Side-chain swaps in a minibinder against bis(5'-nucleosyl)-tetraphosphatase

The target is bis(5'-nucleosyl)-tetraphosphatase [asymmetrical].

Target sequence: MAREISAGVILFRRTPEPHYLLLHYESGHWDFPKGHIEPGEDAQQTAMRELKEETGISDLSFVDGYKQSLRYFFRQKGIGIFKLVIYFLAETDWSEVSLSDEHIGFDWLPYDLAMSRLTFKNSQDLLAQAHEHLRAARPSGQGDE

Starting binder sequence: QELSLKELYARADVIVNENFPDYPDGPGPPELSPENREMLNRLMDAADRYEAENGPLPRDEDGRGVLPESVLQ

A model of the two together, with the target as the first chain:
Amino acid sequence: MAREISAGVILFRRTPEPHYLLLHYESGHWDFPKGHIEPGEDAQQTAMRELKEETGISDLSFVDGYKQSLRYFFRQKGIGIFKLVIYFLAETDWSEVSLSDEHIGFDWLPYDLAMSRLTFKNSQDLLAQAHEHLRAARPSGQGDE
Amino acid sequence: QELSLKELYARADVIVNENFPDYPDGPGPPELSPENREMLNRLMDAADRYEAENGPLPRDEDGRGVLPESVLQ
Repeated sequence: MAREISAGVILFRRTPEPHYLLLHYESGHWDFPKGHIEPGEDAQQTAMRELKEETGISDLSFVDGYKQSLRYFFRQKGIGIFKLVIYFLAETDWSEVSLSDEHIGFDWLPYDLAMSRLTFKNSQDLLAQAHEHLRAARPSGQGDE
Repeated sequence: QELSLKELYARADVIVNENFPDYPDGPGPPELSPENREMLNRLMDAADRYEAENGPLPRDEDGRGVLPESVLQ
């Protein structure tokens, strides 16, 4: 058994509603960009570096108050792995994607379509929390004024 | 009964090797018995507690957390 700790980002652009970036991995599943935390990095630095490596996107603004984690098990090349992934939420104005060779496709999707496209329930739960966070980010604009 | 982190690693290793095909890196576990799911969750919780109390596990050259020698004894 080995422990992995990674960080990733739920990246969106507004047009005018949030459209979320999903990556199509070679294995056939759809998920968010993520990768291993390297020595000397914090989770946010990892998320930015991995996004750039996987998509070419480096222009982003993190959304305050969203930091979520997933915990899961998988087996790779005969090694059992138990993994923690720390996810941030970030906005970009950049829409062009240059995929790494680990990925076979991508899409920018509105919430409903992104929820249907995500392969894993735990990733869907993360997106639901992110979408609600963005909706709630304007509570004063919804009736406090 | 409380199990040490070393014992949880060993039991989880058996469960994963017996029940998991090679999977892509993603949260899509196979169906597991309730007993096996509980054992895996106990490892995850014990590792989280250990790291909260002692700092991050030491990492190997692949960036994976390994049990320190003090825990393996």

All structures and binding effects described here are model predictions, and experiments might show something different.

Round 1 swaps D to K at position 25 of the starting binder, the first parent. This loop aspartate forms a salt bridge with target K83, hydrogen-bonds to Y72 and lies against F74. The swap is predicted to be strongly deleterious. The variant cannot be placed reliably, but charge reversal probably turns attraction to K83 into repulsion.

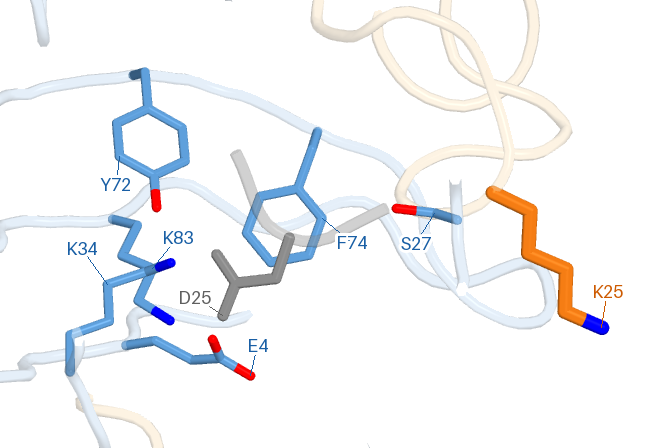
D (gray) to K (orange) at position 25, overlaid on the parent's pose, with target residues including K34, Y72 and K83 in blue. Dashes in these pictures mark polar contacts in a single prediction; some don't hold up in repeat predictions, and the text doesn't count them.

Round 2 changes D to I at position 13, in the first helix, where aspartate touches target M1 and hydrogen-bonds to its backbone. The calculation disfavors the swap and yields no dependable arrangement. A branched, nonpolar side chain may suit the target's amino terminus less well than a small polar one.

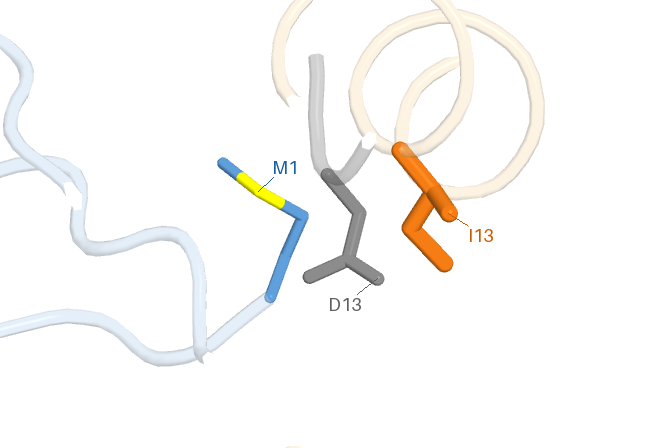
D to I at position 13, beside target M1.

In round 3 the swap is R to W at position 64. This loop arginine rests against target A2, E4 and I81 and pairs with the charge of E4. Tryptophan is strongly disfavored by the calculation. Its contacts are uncertain, but it cannot form the salt bridge, and its rigid ring may fit poorly.

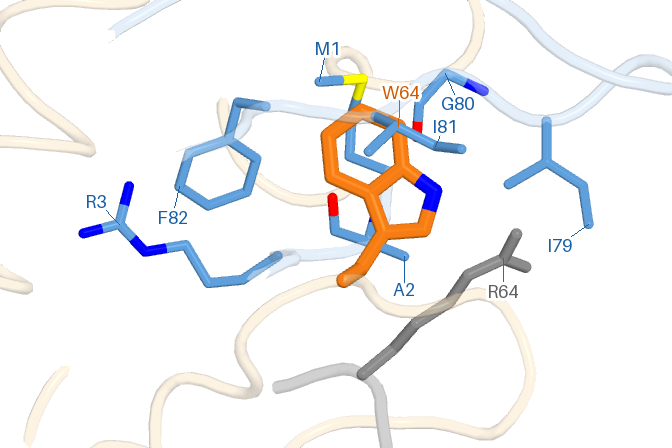
R to W at position 64, overlaid on the parent's pose, near target A2, R3 and I81.

Round 4 swaps D to Q at position 45, a second-helix residue that forms a salt bridge with target R71. The predicted effect is neutral, and the parent is kept. Glutamine makes no persistent contact with the target. The bridge appears dispensable, perhaps because binder D48 also pairs with R71.

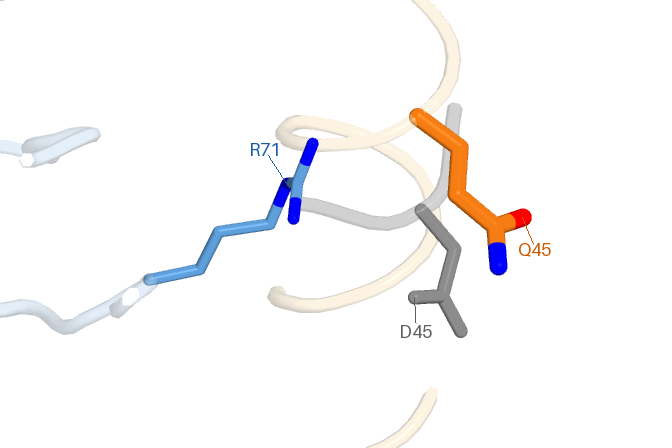
D to Q at position 45, with target R71.

Round 5 changes A to L at position 12, where the first helix only grazes target M1. This is predicted to be deleterious. No trustworthy pose emerges to explain the result, though the site may lack room for leucine.

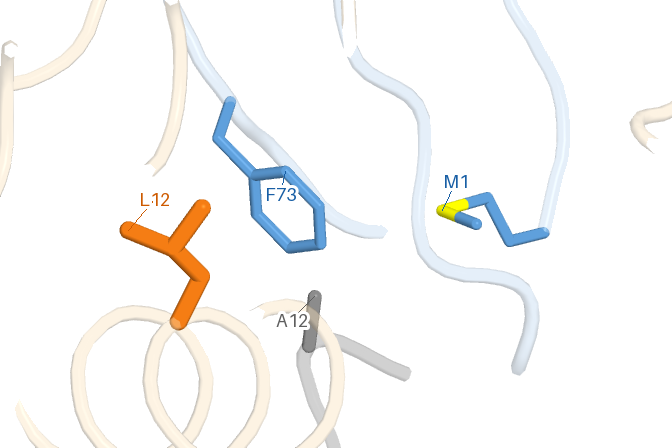
A to L at position 12, with target M1 and F73.

Round 6 tests L to N at position 40, in the second helix, where leucine sits against target F73. The calculation disfavors asparagine and leaves the variant's placement unresolved. A polar amide is probably a poorer partner for the phenyl ring than leucine's hydrocarbon surface.

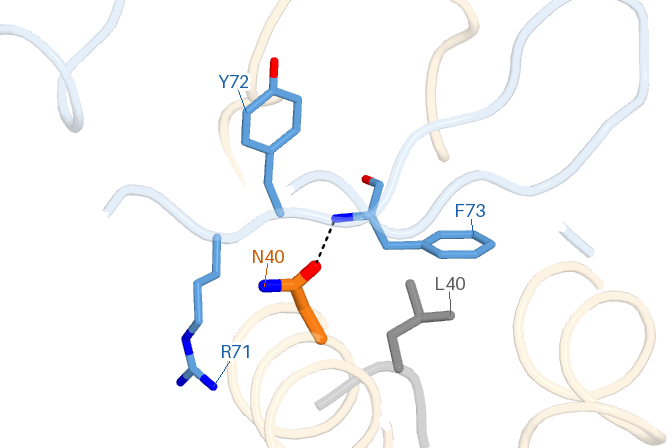
L to N at position 40, with target R71, Y72 and F73.

Round 7 swaps D to P at position 22. The loop aspartate forms a salt bridge with target R75 and hydrogen-bonds to the backbone of K77 and G78. The swap is predicted to be neutral and is not carried forward. Proline leans on R75, and binder Y23 gains contact with target F74, while binder F20 and D25 stop packing against R75 and F74, respectively. D25 also moves clear of the like-charged target E4. New packing and a stiffer loop may offset the lost polar bonds.

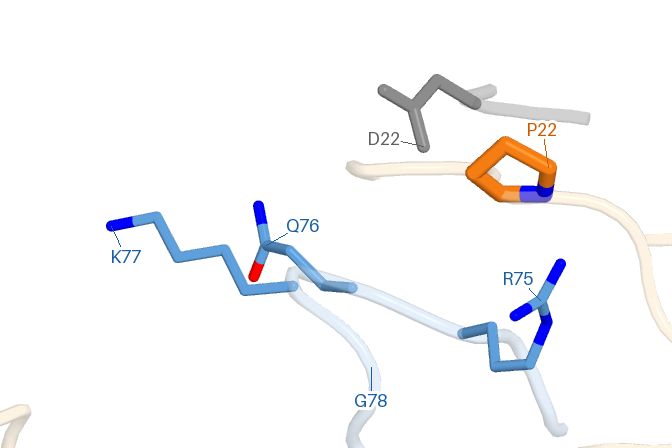
D to P at position 22, with target R75, Q76, K77 and G78.

Round 8 changes R to Y at position 64, again replacing the arginine that contacts target A2, E4 and I81. The predicted effect is deleterious, and the bound geometry is unclear. Both aromatic replacements remove the positive charge, which suggests that pairing with E4 matters; the smaller, hydroxyl-bearing tyrosine may be easier to accommodate than tryptophan.

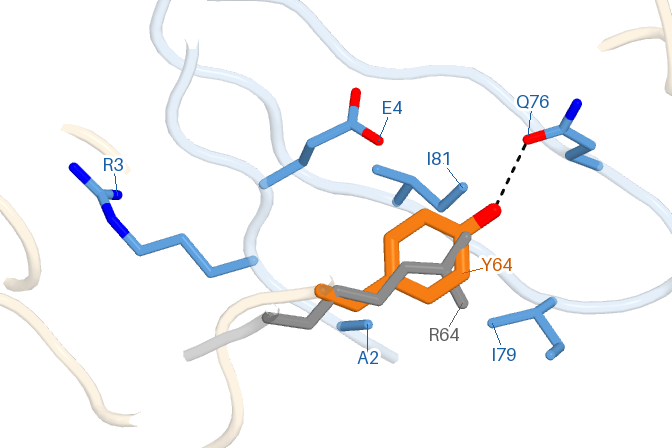
R to Y at position 64, near target A2, E4, Q76 and I81.

In round 9 the swap is G to D at position 28, a loop residue in marginal contact with target F120. The calculation favors it, and this variant becomes the parent. Aspartate packs against target F120 and K121 and hydrogen-bonds to the K121 backbone, while binder F20 loses its packing on target R75. K121 lies at the start of a helix, where exposed backbone amides are likely good partners for a carboxylate.

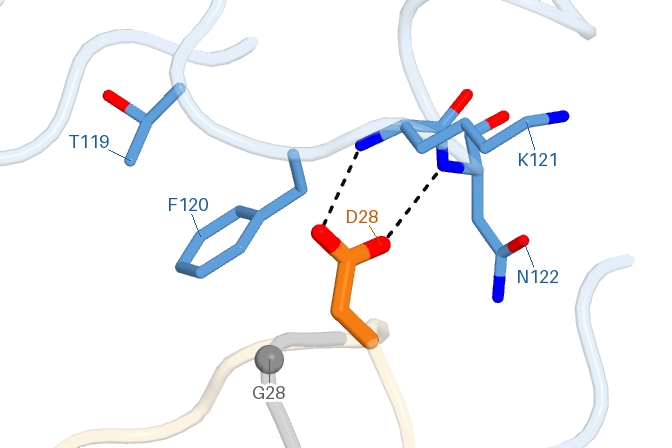
G to D at position 28, with target T119, F120, K121 and N122.

Round 10 swaps L to V at position 43, where the second helix meets target F73 and F82. Relative to the new parent, this is predicted to be deleterious. Valine keeps F73 but loses F82, probably because it is too short to span both rings.

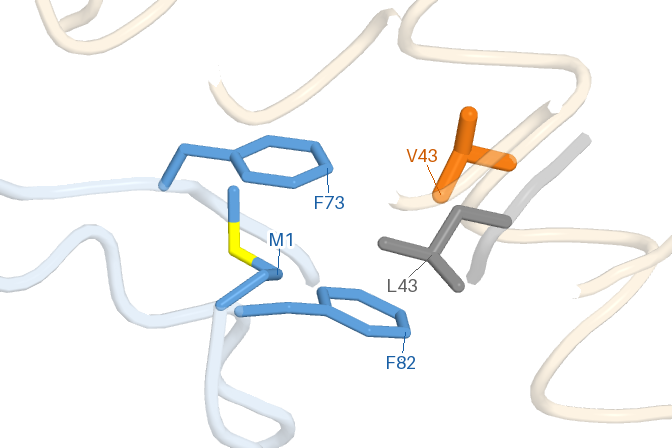
L to V at position 43, with target M1, F73 and F82.

Round 11 changes M to Y at position 44. This helical methionine nestles among target R71, Y72, F73 and F82. The calculation strongly disfavors the swap. Tyrosine lies against F73 and F74 and hydrogen-bonds to the F73 backbone, but the binder shifts. Its D25 loses the bonds to target Y72 and K83, and its D48 loses the bridge to R71. The ring apparently cannot fit where flexible methionine does.

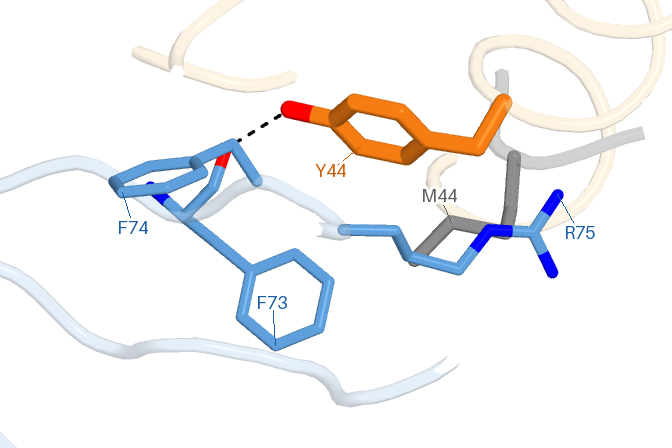
M to Y at position 44, with the parent overlaid on the variant's pose, beside target F73, F74 and R75.

Round 12 tests D to T at position 28, where aspartate touches target F120 and K121 and bonds to the K121 backbone. Threonine is disfavored by the calculation and holds no stable target contact. As with glycine, the missing carboxylate is the likely cause, and a hydroxyl seems an inadequate substitute.

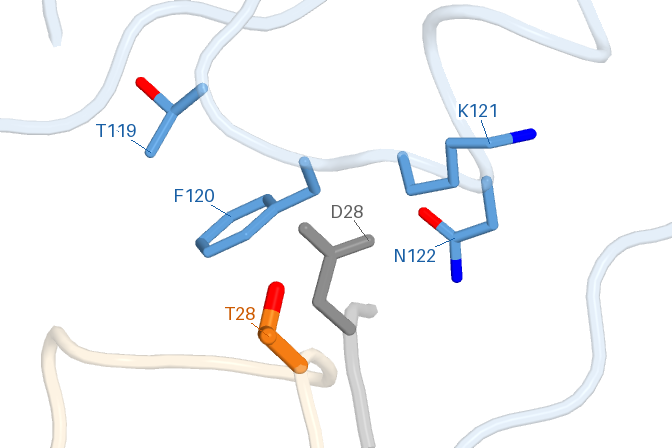
D to T at position 28, with target T119, F120, K121 and N122.

Round 13 swaps D to E at position 25, replacing the aspartate that bonds to target Y72 and K83 and sits near E4. The prediction is neutral, so the parent stands. Glutamate keeps both the hydrogen bond and the salt bridge and rests on Y72 and F74. Together with the lysine result, this suggests that charge matters more here than length.

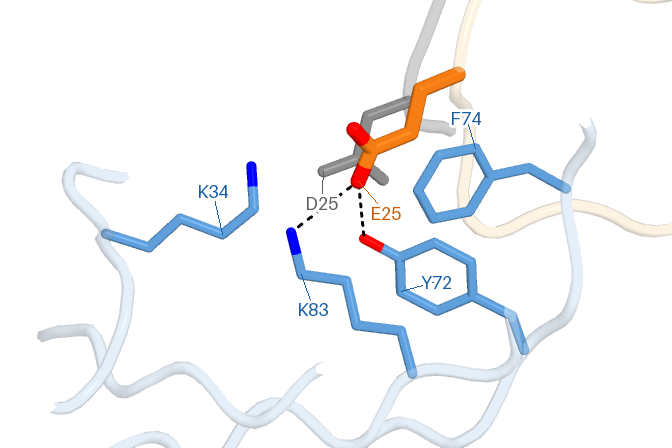
D to E at position 25, with target K34, Y72, F74 and K83.

Round 14 changes D to Y at position 13, the aspartate that packs and hydrogen-bonds with target M1. A strongly deleterious effect is predicted, with no reliable model of the complex. Isoleucine and tyrosine both remove the charge and add bulk, and tyrosine's larger penalty would fit crowding near M1.

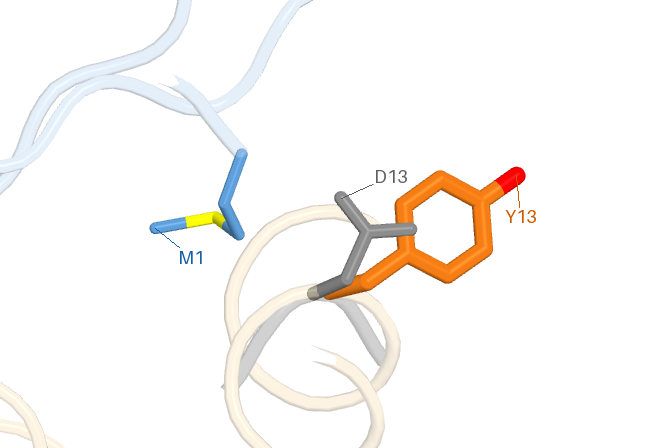
D to Y at position 13, overlaid on the parent's pose, beside target M1.

In round 15 the swap is L to A at position 40, the leucine lying on target F73. It is strongly disfavored by the calculation. Alanine still touches F73, but the binder moves. Its D25 loses the bonds to target Y72 and K83, its D28 loses the K121 bond and nears the like-charged target D31, and its P29 meets Y72. Given the asparagine result too, the site probably needs both bulk and nonpolar character to seat the helix.

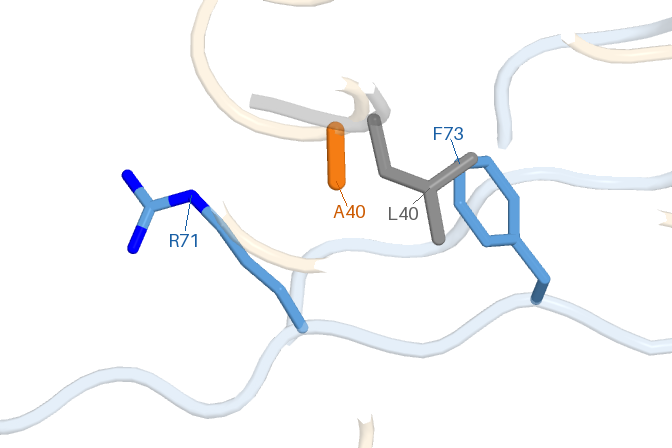
L to A at position 40, with the parent overlaid on the variant's pose, beside target R71 and F73.

Round 16 swaps P to E at position 27, a loop proline resting against target Y72 and F120. The swap is predicted to be deleterious. Glutamate retains only F120, although binder N17 gains a hydrogen bond to target R75. Proline's compact ring probably suits the aromatic pair better and may also steady the loop.

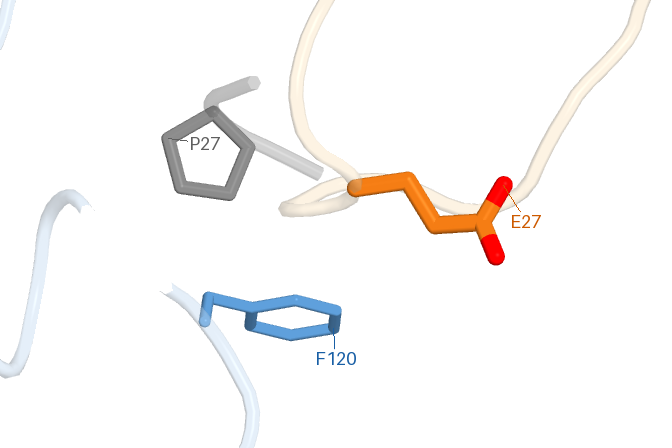
P to E at position 27, with the parent overlaid on the variant's pose, beside target F120.

Round 17 changes Y to D at position 23, a loop residue whose backbone hydrogen-bonds to that of target R75. The calculation disfavors it. Aspartate keeps that bond, touches target Q76 and bonds to the K77 backbone, but binder D25 loses its bonds to Y72 and K83. The local gains seem to cost a more valuable anchor nearby.

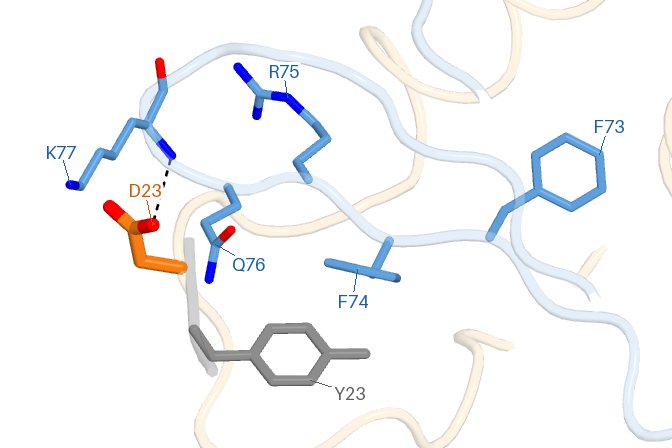
Y to D at position 23, near target F74, R75, Q76 and K77.

Round 18 tests P to V at position 29, a loop residue with no lasting target contact. The predicted effect is deleterious. Valine merely brushes target N122, so the contacts do not explain the result; proline may help shape the loop.

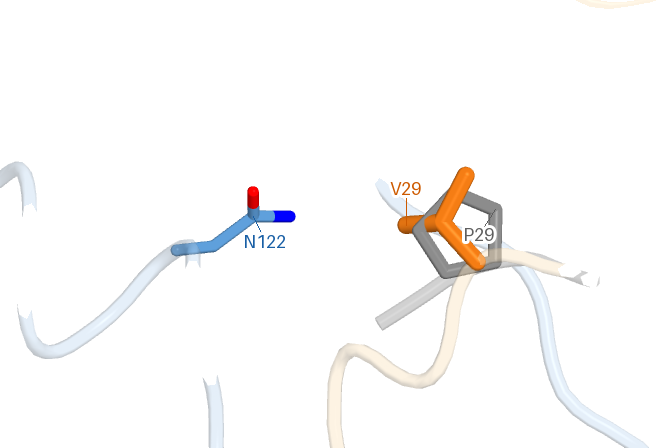
P to V at position 29, with target N122.

Round 19 swaps L to F at position 43, where leucine contacts target F73 and F82. This is predicted to be beneficial and is carried forward. Phenylalanine keeps both contacts and also reaches target M1. Binder Y9 takes over from D13 in hydrogen-bonding to the M1 backbone and leaves F82, and binder R59 loses a bond to the backbone of target I37. The progression from valine through leucine to phenylalanine suggests that a larger nonpolar side chain fills this patch better.

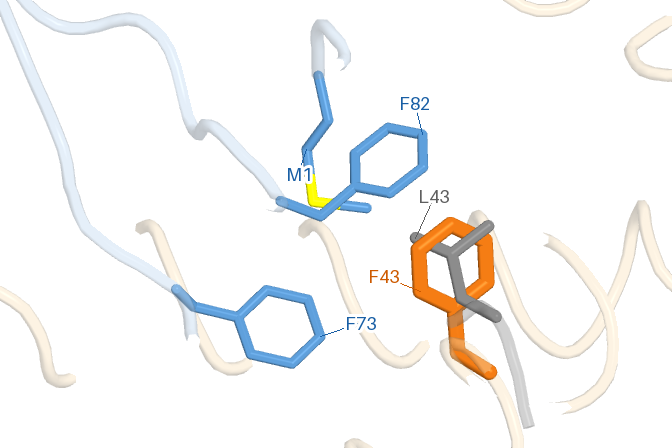
L to F at position 43, with target M1, F73 and F82.

The best design overall combines G to D at position 28 with L to F at position 43. The calculation strongly favors it over the start and models its interface with confidence.

Final binder sequence: QELSLKELYARADVIVNENFPDYPDGPDPPELSPENREMLNRFMDAADRYEAENGPLPRDEDGRGVLPESVLQ

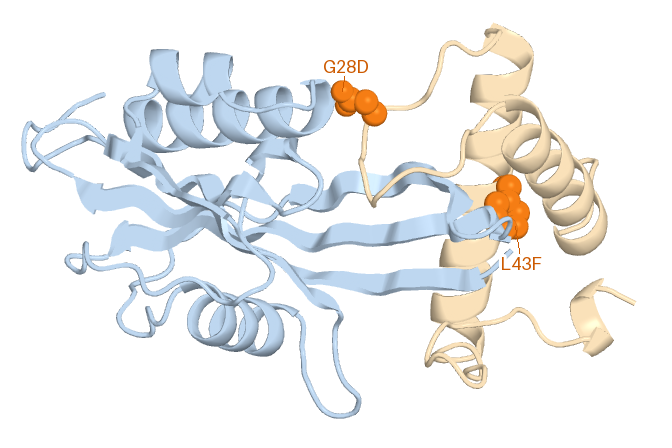
The final complex, with the target in pale blue, the binder in pale orange, and binder D28 and F43 as orange spheres.

The predictions favor a binder that covers target M1, F73 and F82 with well-fitted nonpolar side chains: leucine at position 40, phenylalanine at 43 and flexible methionine at 44. Around this patch they favor complementary charges and hydrogen bonds. Position 25 takes either acidic residue toward target Y72 and K83, position 28 prefers aspartate toward the backbone of K121 and N122, and position 64 prefers arginine toward E4. Binder A12, D13, Y23, P27 and P29 are each preferred to the replacements tried, whereas position 22 tolerates proline and position 45 glutamine.

The predictions argue against shrinking positions 40 or 43, making 40 polar, reversing the charge at 25, adding bulk at 12 or 13, and placing aromatic rings at 44 or 64. They also disfavor swaps that gain local contacts while breaking the bonds from binder D25 to target Y72 and K83.